# Mutating a minibinder against L-threonylcarbamoyladenylate synthase

The surface this binder covers on its target, L-threonylcarbamoyladenylate synthase, spans a helix, the loop after it and neighboring strands, mixing nonpolar and charged side chains. All structures and binding outcomes here are computed from modeled complexes, not measured.

Target sequence: MKSEEEINLCIEQLKKGNVIVYPADTIWGLGCDATNTEAIRKIYDIKKRPDAKAMIVLIHDIGQLHDYVVNVPEIAWDLVDFAERPLTVIYPKGKNVSPDLLGEDGSIAIRLIKNDFCNALLKKFRKPLVSTSANISGSPSPMNFAGIDEAVLKQADFVVDVKYGNNMTSNPSTIVKLGLDGEIKFIRK

Starting binder, 64 residues: GLMELFAKVFLKMIFGDEDGLDELLEELRKLTPEEKEEIKEWFEKTGNPTNGEIKKRVMDVLNQ

Modelled complex:
Amino acid sequence: MKSEEEINLCIEQLKKGNVIVYPADTIWGLGCDATNTEAIRKIYDIKKRPDAKAMIVLIHDIGQLHDYVVNVPEIAWDLVDFAERPLTVIYPKGKNVSPDLLGEDGSIAIRLIKNDFCNALLKKFRKPLVSTSANISGSPSPMNFAGIDEAVLKQADFVVDVKYGNNMTSNPSTIVKLGLDGEIKFIRK
Amino acid sequence: GLMELFAKVFLKMIFGDEDGLDELLEELRKLTPEEKEEIKEWFEKTGNPTNGEIKKRVMDVLNQ
């Protein structure tokens, strides 16, 4: 079946600076254009928590690391390439995204996303997507679409049809952090 | 090279996935003492990986 119409609707919303609920490779997410600070702050308002640590940047091709990371540590290429389950990597210094997505140390959290829906969306949108769990901060992350709080759905500008949510792990990604000299810190399972 | 092998082993440890681990352990066994020591130093920098059983198997090989 063709998801192209749904993807076009998402892109229309993203270009307007709007917030979408969409199926990530892990759990349902809240997303927006990662270069649009106003859109990012709408997500903070929906979640009731202005915390950059809760947000990551999604890319669809490993080569995009050159676009969003100032100096990609050599180990990153192997970690991302060989990861068989969702892996978020916090890189030492980010660029070309909203400053609101950077940690206090300038770091950026990025995940290469491979599920059919999001990969096709990102390929066509050609800009990175913000991702955070589709929940109010402090509430459990939703395991599936039915678990998403109606308050989140009501405040989102567009909600992707549930039928596009497949091959999801139903768990947040593993997180590692890379230092400037390539050392690796395990952050979250 | 050595970095690639380290990354593959590290991913098995953090994901707790034993599929393909025996092959990686054989690659680790073939390393020189200097290479094994270098990989051990890299693991020390990673903090506390999550799967104790996989970590134990890896460290047993690296200490041989």
């Amino acid at each position: 079946m063709k998801s192209e119409e749904e993807i076009n609707l998402c892109i229309e919303q993203l270009k307007k600076g709007n917030v979408i609920v969409y199926p990530a490779d892990t759990i349902w997410g809240l997303g927006c254009d990662a270069t649009n600070t106003e859109a990012i702050r709408k997500i903070y308002d929906i979640k009731k928590r202005p915390d950059a640590k809760a947000m990551i940047v999604l890319i669809h091709d490993i080569g995009q690391l050159h676009d969003y990371v100032v100096n990609v540590p050599e180990i990153a290429w192997d970690l991302v390439d060989f990861a068989e389950r969702p892996l978020t990597v916090i890189y030492p210094k980010g660029k070309n995204v909203s400053p609101d997505l950077l940690g206090e140390d300038g770091s950026i959290a990025i995940r290469l996303i491979k599920n059919d829906f999001c990969n096709a969306l990102l390929k066509k949108f050609r800009k990175p997507l913000v991702s955070t769990s589709a929940n109010i901060s402090g509430s459990p992350s939703p395991m599936n679409f039915a678990g998403i709080d109606e308050a989140v759905l009501k405040q989102a500008d567009f909600v992707v049809d549930v039928k596009y949510g497949n091959n999801m792990t139903s768990n947040p990604s593993t997180i590692v952090k890379l230092g400037l000299d390539g050392e690796i810190k395990f952050i979250r399972k | 090279g050595l970095m690639e092998l380290f990354a593959k082993v590290f991913l098995k440890m953090i994901f707790g996935d034993e599929d393909g681990l025996d092959e990686l352990l054989e690659e680790l066994r073939k390393l020189t003492p200097e290479e094994k020591e270098e990989i051990k130093e890299w693991f020390e920098k990673t903090g506390n990986p999550t799967n104790g059983e996989i970590k134990k198997r890896v460290m047993d090989v690296l200490n041989q």

Each step mutates the template, meaning the best design so far, and is compared with it. Mutations are always in the binder and carry forward only when the variant becomes the template.

## E4K

Is E4K likely to improve, impair or maintain binding? It is predicted to improve it. On binder helix 1, E4 rests against target F82. Lysine keeps that contact and adds a salt bridge to target D78, although binder A7 loses touch with target L79. Replacing a negative charge with a positive one beside an aspartate plausibly explains the gain. This variant becomes the template.

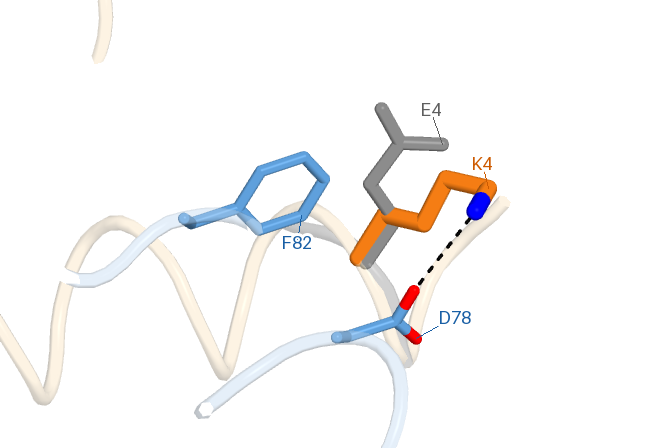
E4K with target D78 and F82, showing the old side chain in gray, the new one in orange and target residues in blue. The close-ups each come from a single predicted structure, whose polar contacts are dashed; some don't hold up in repeat predictions, and the text doesn't count them.

## M3Q+T50M

Does M3Q+T50M confer better recognition of the target? No, predicted recognition is about the same. Q3 keeps methionine's contacts with target E74 and I75, adding hydrogen bonds to D78 and the E74 backbone. Binder M50 still meets target F186 but loses K189. The new bonds may only repay the cost of taking a polar group out of water, or the mutations may offset each other.

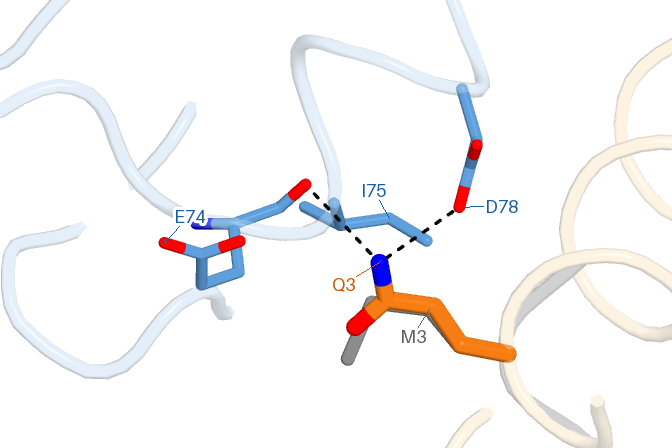
M3Q with target E74, I75 and D78.

## P49A

Does P49A reduce the binder's hold on the target? No, the modeled hold is essentially unaffected. This loop proline has no lasting target contact, and alanine only grazes target F186. Binder F15 loses its contact with target L87 at no evident cost.

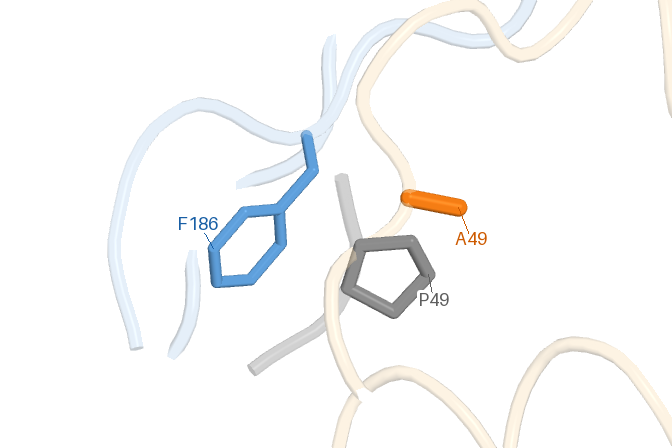
P49A with target F186.

## K55Y

Is K55Y an improvement over the template? No, predicted binding is on par. Neither lysine nor tyrosine engages the target from this position on binder helix 4.

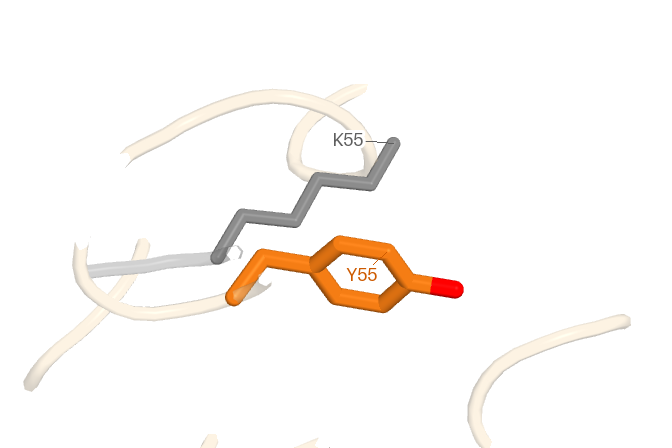
K55Y, with no target residue close enough to draw.

## T32N

Is T32N bad news for binding? No, the prediction is neutral. One small polar residue replaces another in a binder loop, and both stay clear of the target.

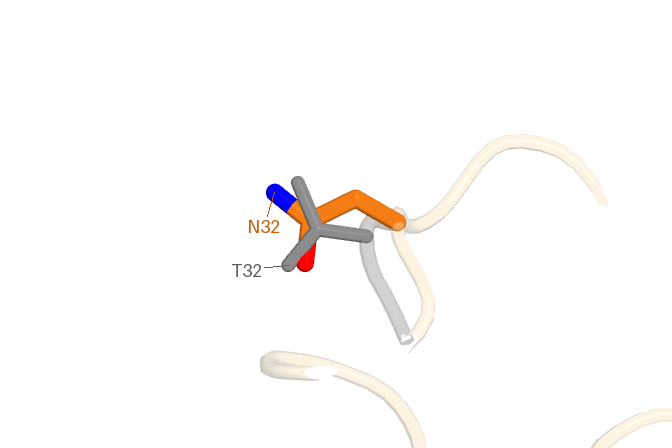
T32N, with no target residue nearby.

## M3N

Could M3N boost binding? No, predicted binding falls sharply. Binder M3 lies against target E74 and I75, whereas the asparagine variant cannot be placed reliably on the target. Since glutamine is tolerated here alongside T50M, polarity alone seems an unlikely cause. Asparagine may be too short to cover the same surface.

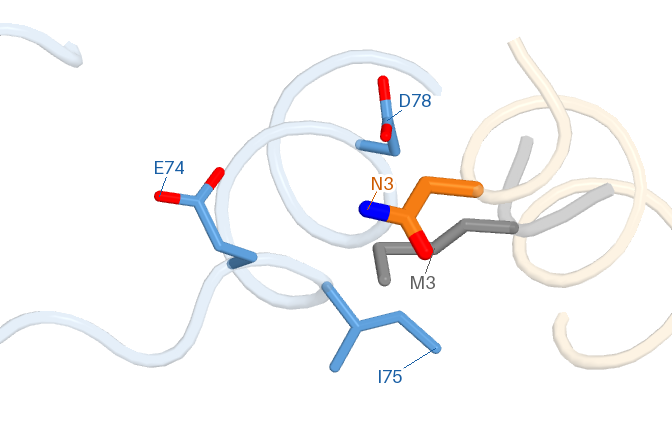
M3N with target E74, I75 and D78.

## L2I+P49A

Should L2I+P49A improve, impair or maintain binding? It is expected to improve it. Neither position contacts the target consistently, before or after. Elsewhere, binder A7, W42 and K45 gain contacts with target F82, I184 and G182, respectively, suggesting a subtle change in how the helices sit. P49A alone is neutral, so the gain may come from L2I or from the pairing. Both mutations join E4K in the template.

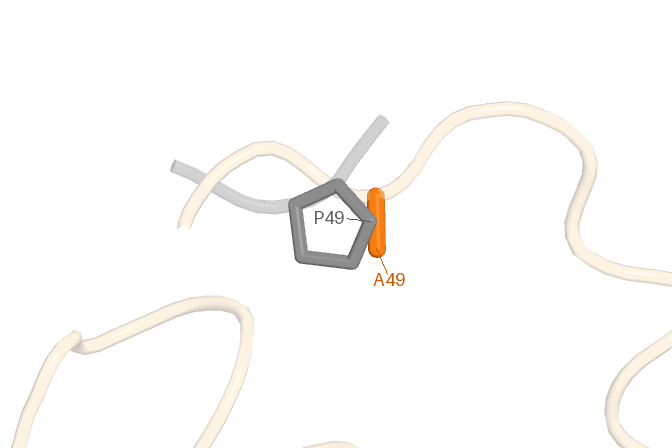
P49A, with no target residue within drawing range.

## F43M

Does F43M help the binder recognize its target? No, computed recognition is far worse. Neither side chain touches the target steadily from binder helix 3, yet binder M3 loses target E74, and binder F6 loses target I75 and I184. The phenylalanine may support the binder's core and so hold helix 1 in position.

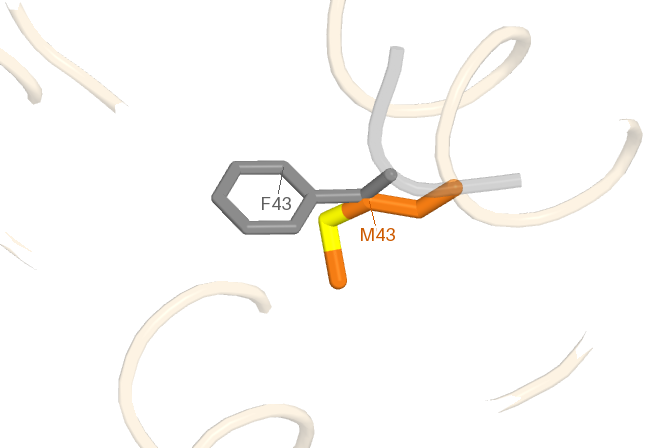
F43M, with the old binder laid onto the new pose and no target residue nearby.

## K36R

Does K36R loosen the binder's grip? No, the predicted grip is much the same. The swap preserves a positive charge on binder helix 3, at a position outside the interface in both designs.

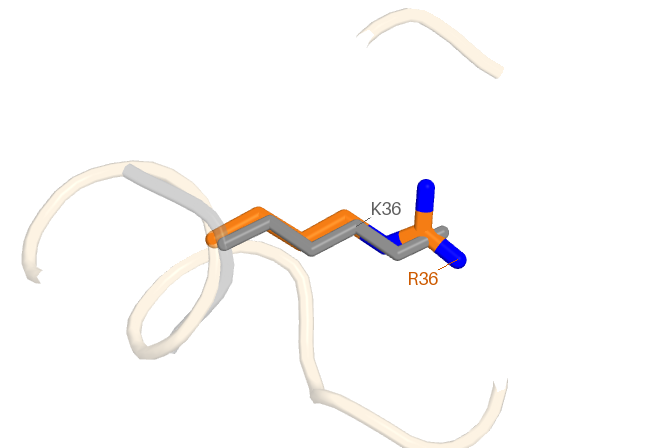
K36R, with no target residue close enough to show.

## T50I

Does the T50I variant bind better than the template? No, the two are predicted to be about equal. Threonine and isoleucine both lean on target F186 from a binder loop, so a more hydrophobic side chain apparently adds little here.

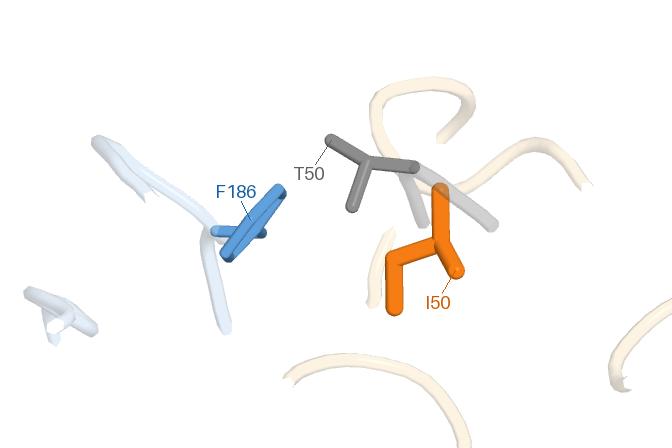
T50I with target F186.

## I14L+L24Q

Does I14L+L24Q spell trouble for binding? Yes, predicted binding suffers badly. In the template, binder I14 sits against target T174 and F186, while L24 on binder helix 2 is off the interface. The variant has no dependable modeled placement. Leucine's different branching might fit poorly, or glutamine might disturb the binder's fold, but this step cannot separate the two.

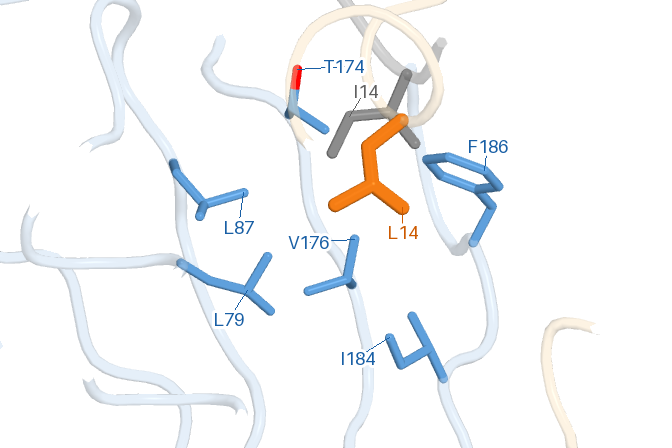
I14L with target L79, L87, T174, V176, I184 and F186.

## F6M+F10M

Could F6M+F10M strengthen binding? No, it is predicted to weaken it. Binder F6 covers target I75 and I184, whereas M6 merely brushes I75. Binder M10 keeps F10's contacts with target L79 and I184 but loses V176. Other contacts rearrange, including a new hydrogen bond from binder K45 to the target D181 backbone. Broad, rigid rings probably fill this nonpolar patch better than flexible methionines, though neither mutation is tested alone.

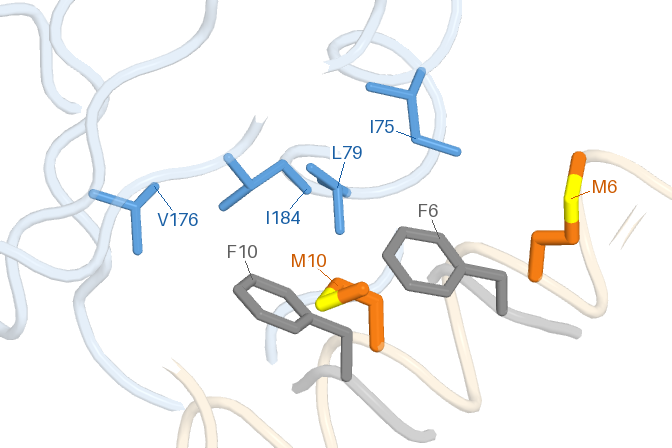
F6M and F10M with target I75, L79, V176 and I184.

## I14M

Would I14M improve, impair or maintain binding? It is predicted to impair it. Methionine retains isoleucine's contacts with target T174 and F186 and also reaches V176. However, binder F10 loses target V176, and binder F15 loses target A83. The longer side chain seems to gain its contact at its neighbors' expense.

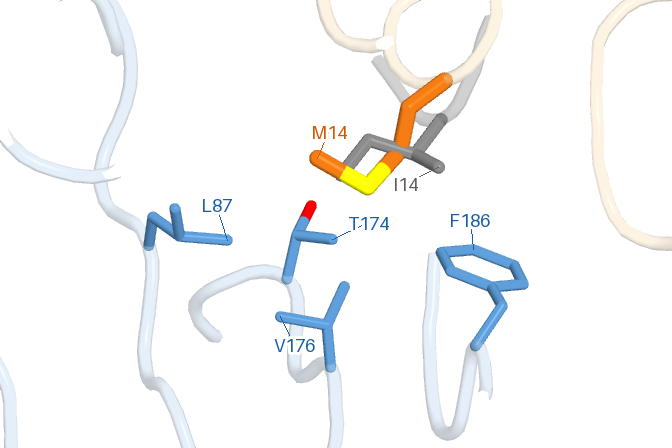
I14M with target L87, T174, V176 and F186.

## G1S+T46A

Does G1S+T46A improve recognition? No, modeled recognition hardly changes. Binder position 1 stays off the target. On binder helix 3, T46 rests on target I184, which the smaller alanine only skims, and binder I14 loses target T174. These contacts appear to contribute little.

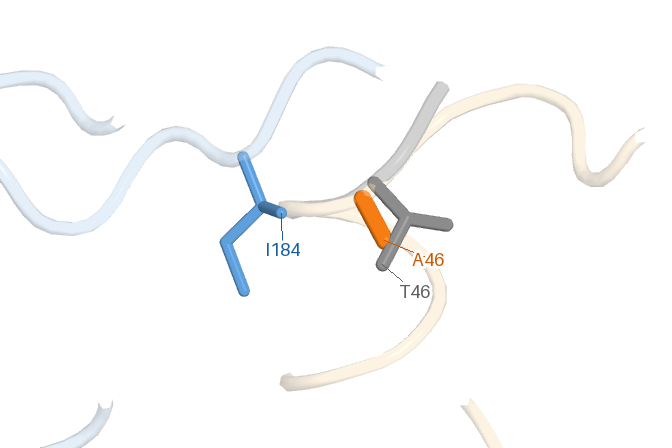
T46A with target I184.

## E37A+T46A

Does E37A+T46A weaken the hold on the target? No, the expected hold is about the same. Binder position 37 makes no steady target contact with either side chain, and A46 again only just reaches target I184. This supports the idea that the threonine side chain is dispensable.

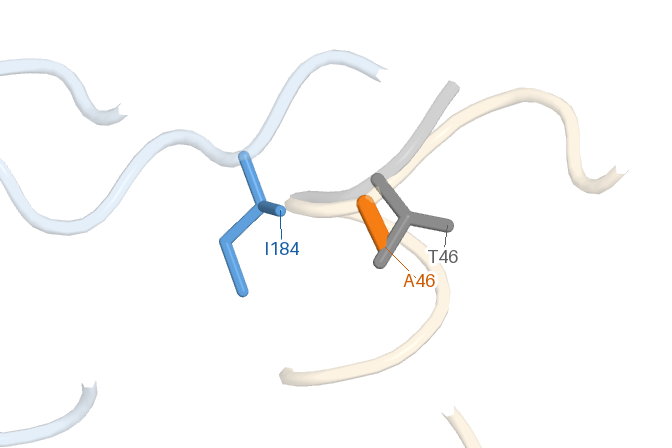
T46A beside target I184.

## K4V+K45L

Is K4V+K45L an advance on the template? No, it is a large setback for predicted binding. V4 still touches target F82 but cannot form lysine's salt bridge with D78. Binder L45 keeps both K45's contact with target G182 and its backbone hydrogen bond to target I184. Binder A7 and F15 lose target F82 and A83, respectively. Given the E4K result, the missing salt bridge is a reasonable suspect, although K45L may contribute.

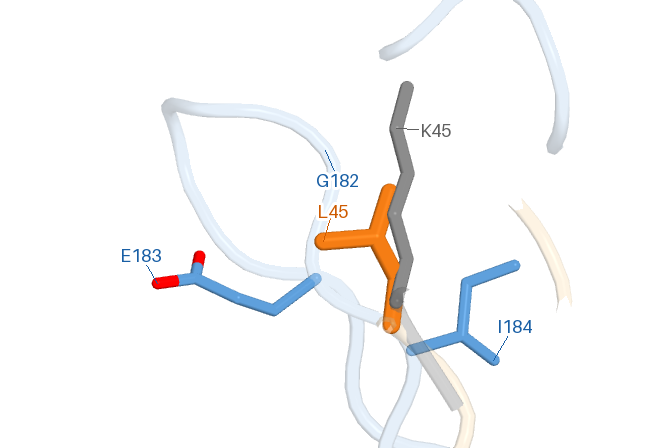
K45L with target G182, E183 and I184.

## I14V+F15E

Is I14V+F15E bad for binding? No, predicted binding stays roughly level. Valine keeps isoleucine's contacts with target T174 and F186. Binder E15 gives up F15's packing against target A83 and T174, but stays against R85 and hydrogen bonds to the E84 and R85 backbones. Its charge lies close to the similarly negative target E84, which gains a salt bridge with binder K12. These gains and losses may cancel.

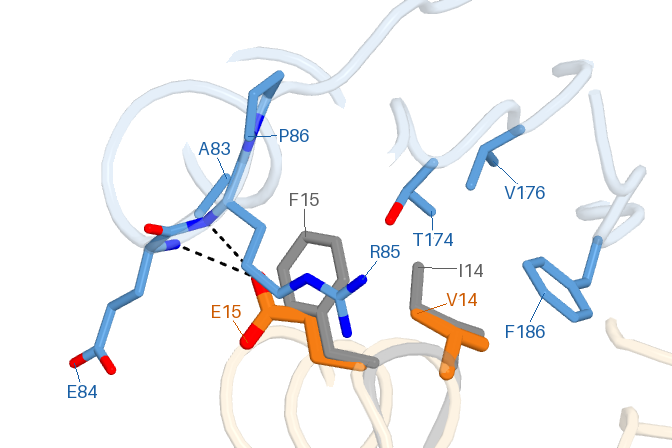
I14V and F15E with target A83, E84, R85, P86, T174, V176 and F186.

## E4K+L2I+P49A

The best design overall carries E4K+L2I+P49A. It is predicted to bind far better than the starting binder, and its interface is modeled with confidence.

Final sequence: GIMKLFAKVFLKMIFGDEDGLDELLEELRKLTPEEKEEIKEWFEKTGNATNGEIKKRVMDVLNQ

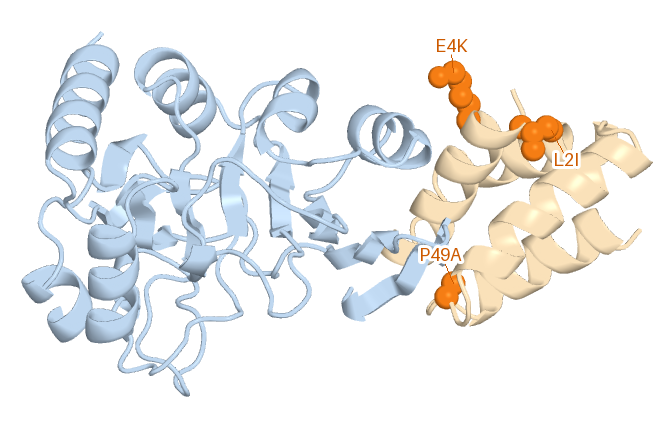
The whole final complex, with the target in pale blue, the binder in pale orange and the side chains changed by L2I, E4K and P49A as orange spheres.

## What does this target want from a binder?

The predictions favor a helix that lays nonpolar side chains across target I75, L79, F82, V176, I184 and F186. That means aromatic rings at binder positions 6 and 10, alongside A7 and L11, and a side chain with the reach of methionine or glutamine at 3. Position 14 appears to suit compact, beta-branched isoleucine or valine. At position 4, they favor a positive charge facing target D78.

Binder helix 3 adds W42 against target I75 and I184, and a backbone hydrogen bond from position 45 to target I184. Binder positions 46 and 50 are more forgiving, and 15 accepts glutamate, at least alongside I14V. Residues outside the interface matter too: the models favor keeping F43 and pairing I2 with A49.

The predictions argue against asparagine at 3 and methionine at 14 or 43. They also disfavor F6M+F10M, I14L+L24Q and K4V+K45L, although each mutation's share in those losses remains unknown.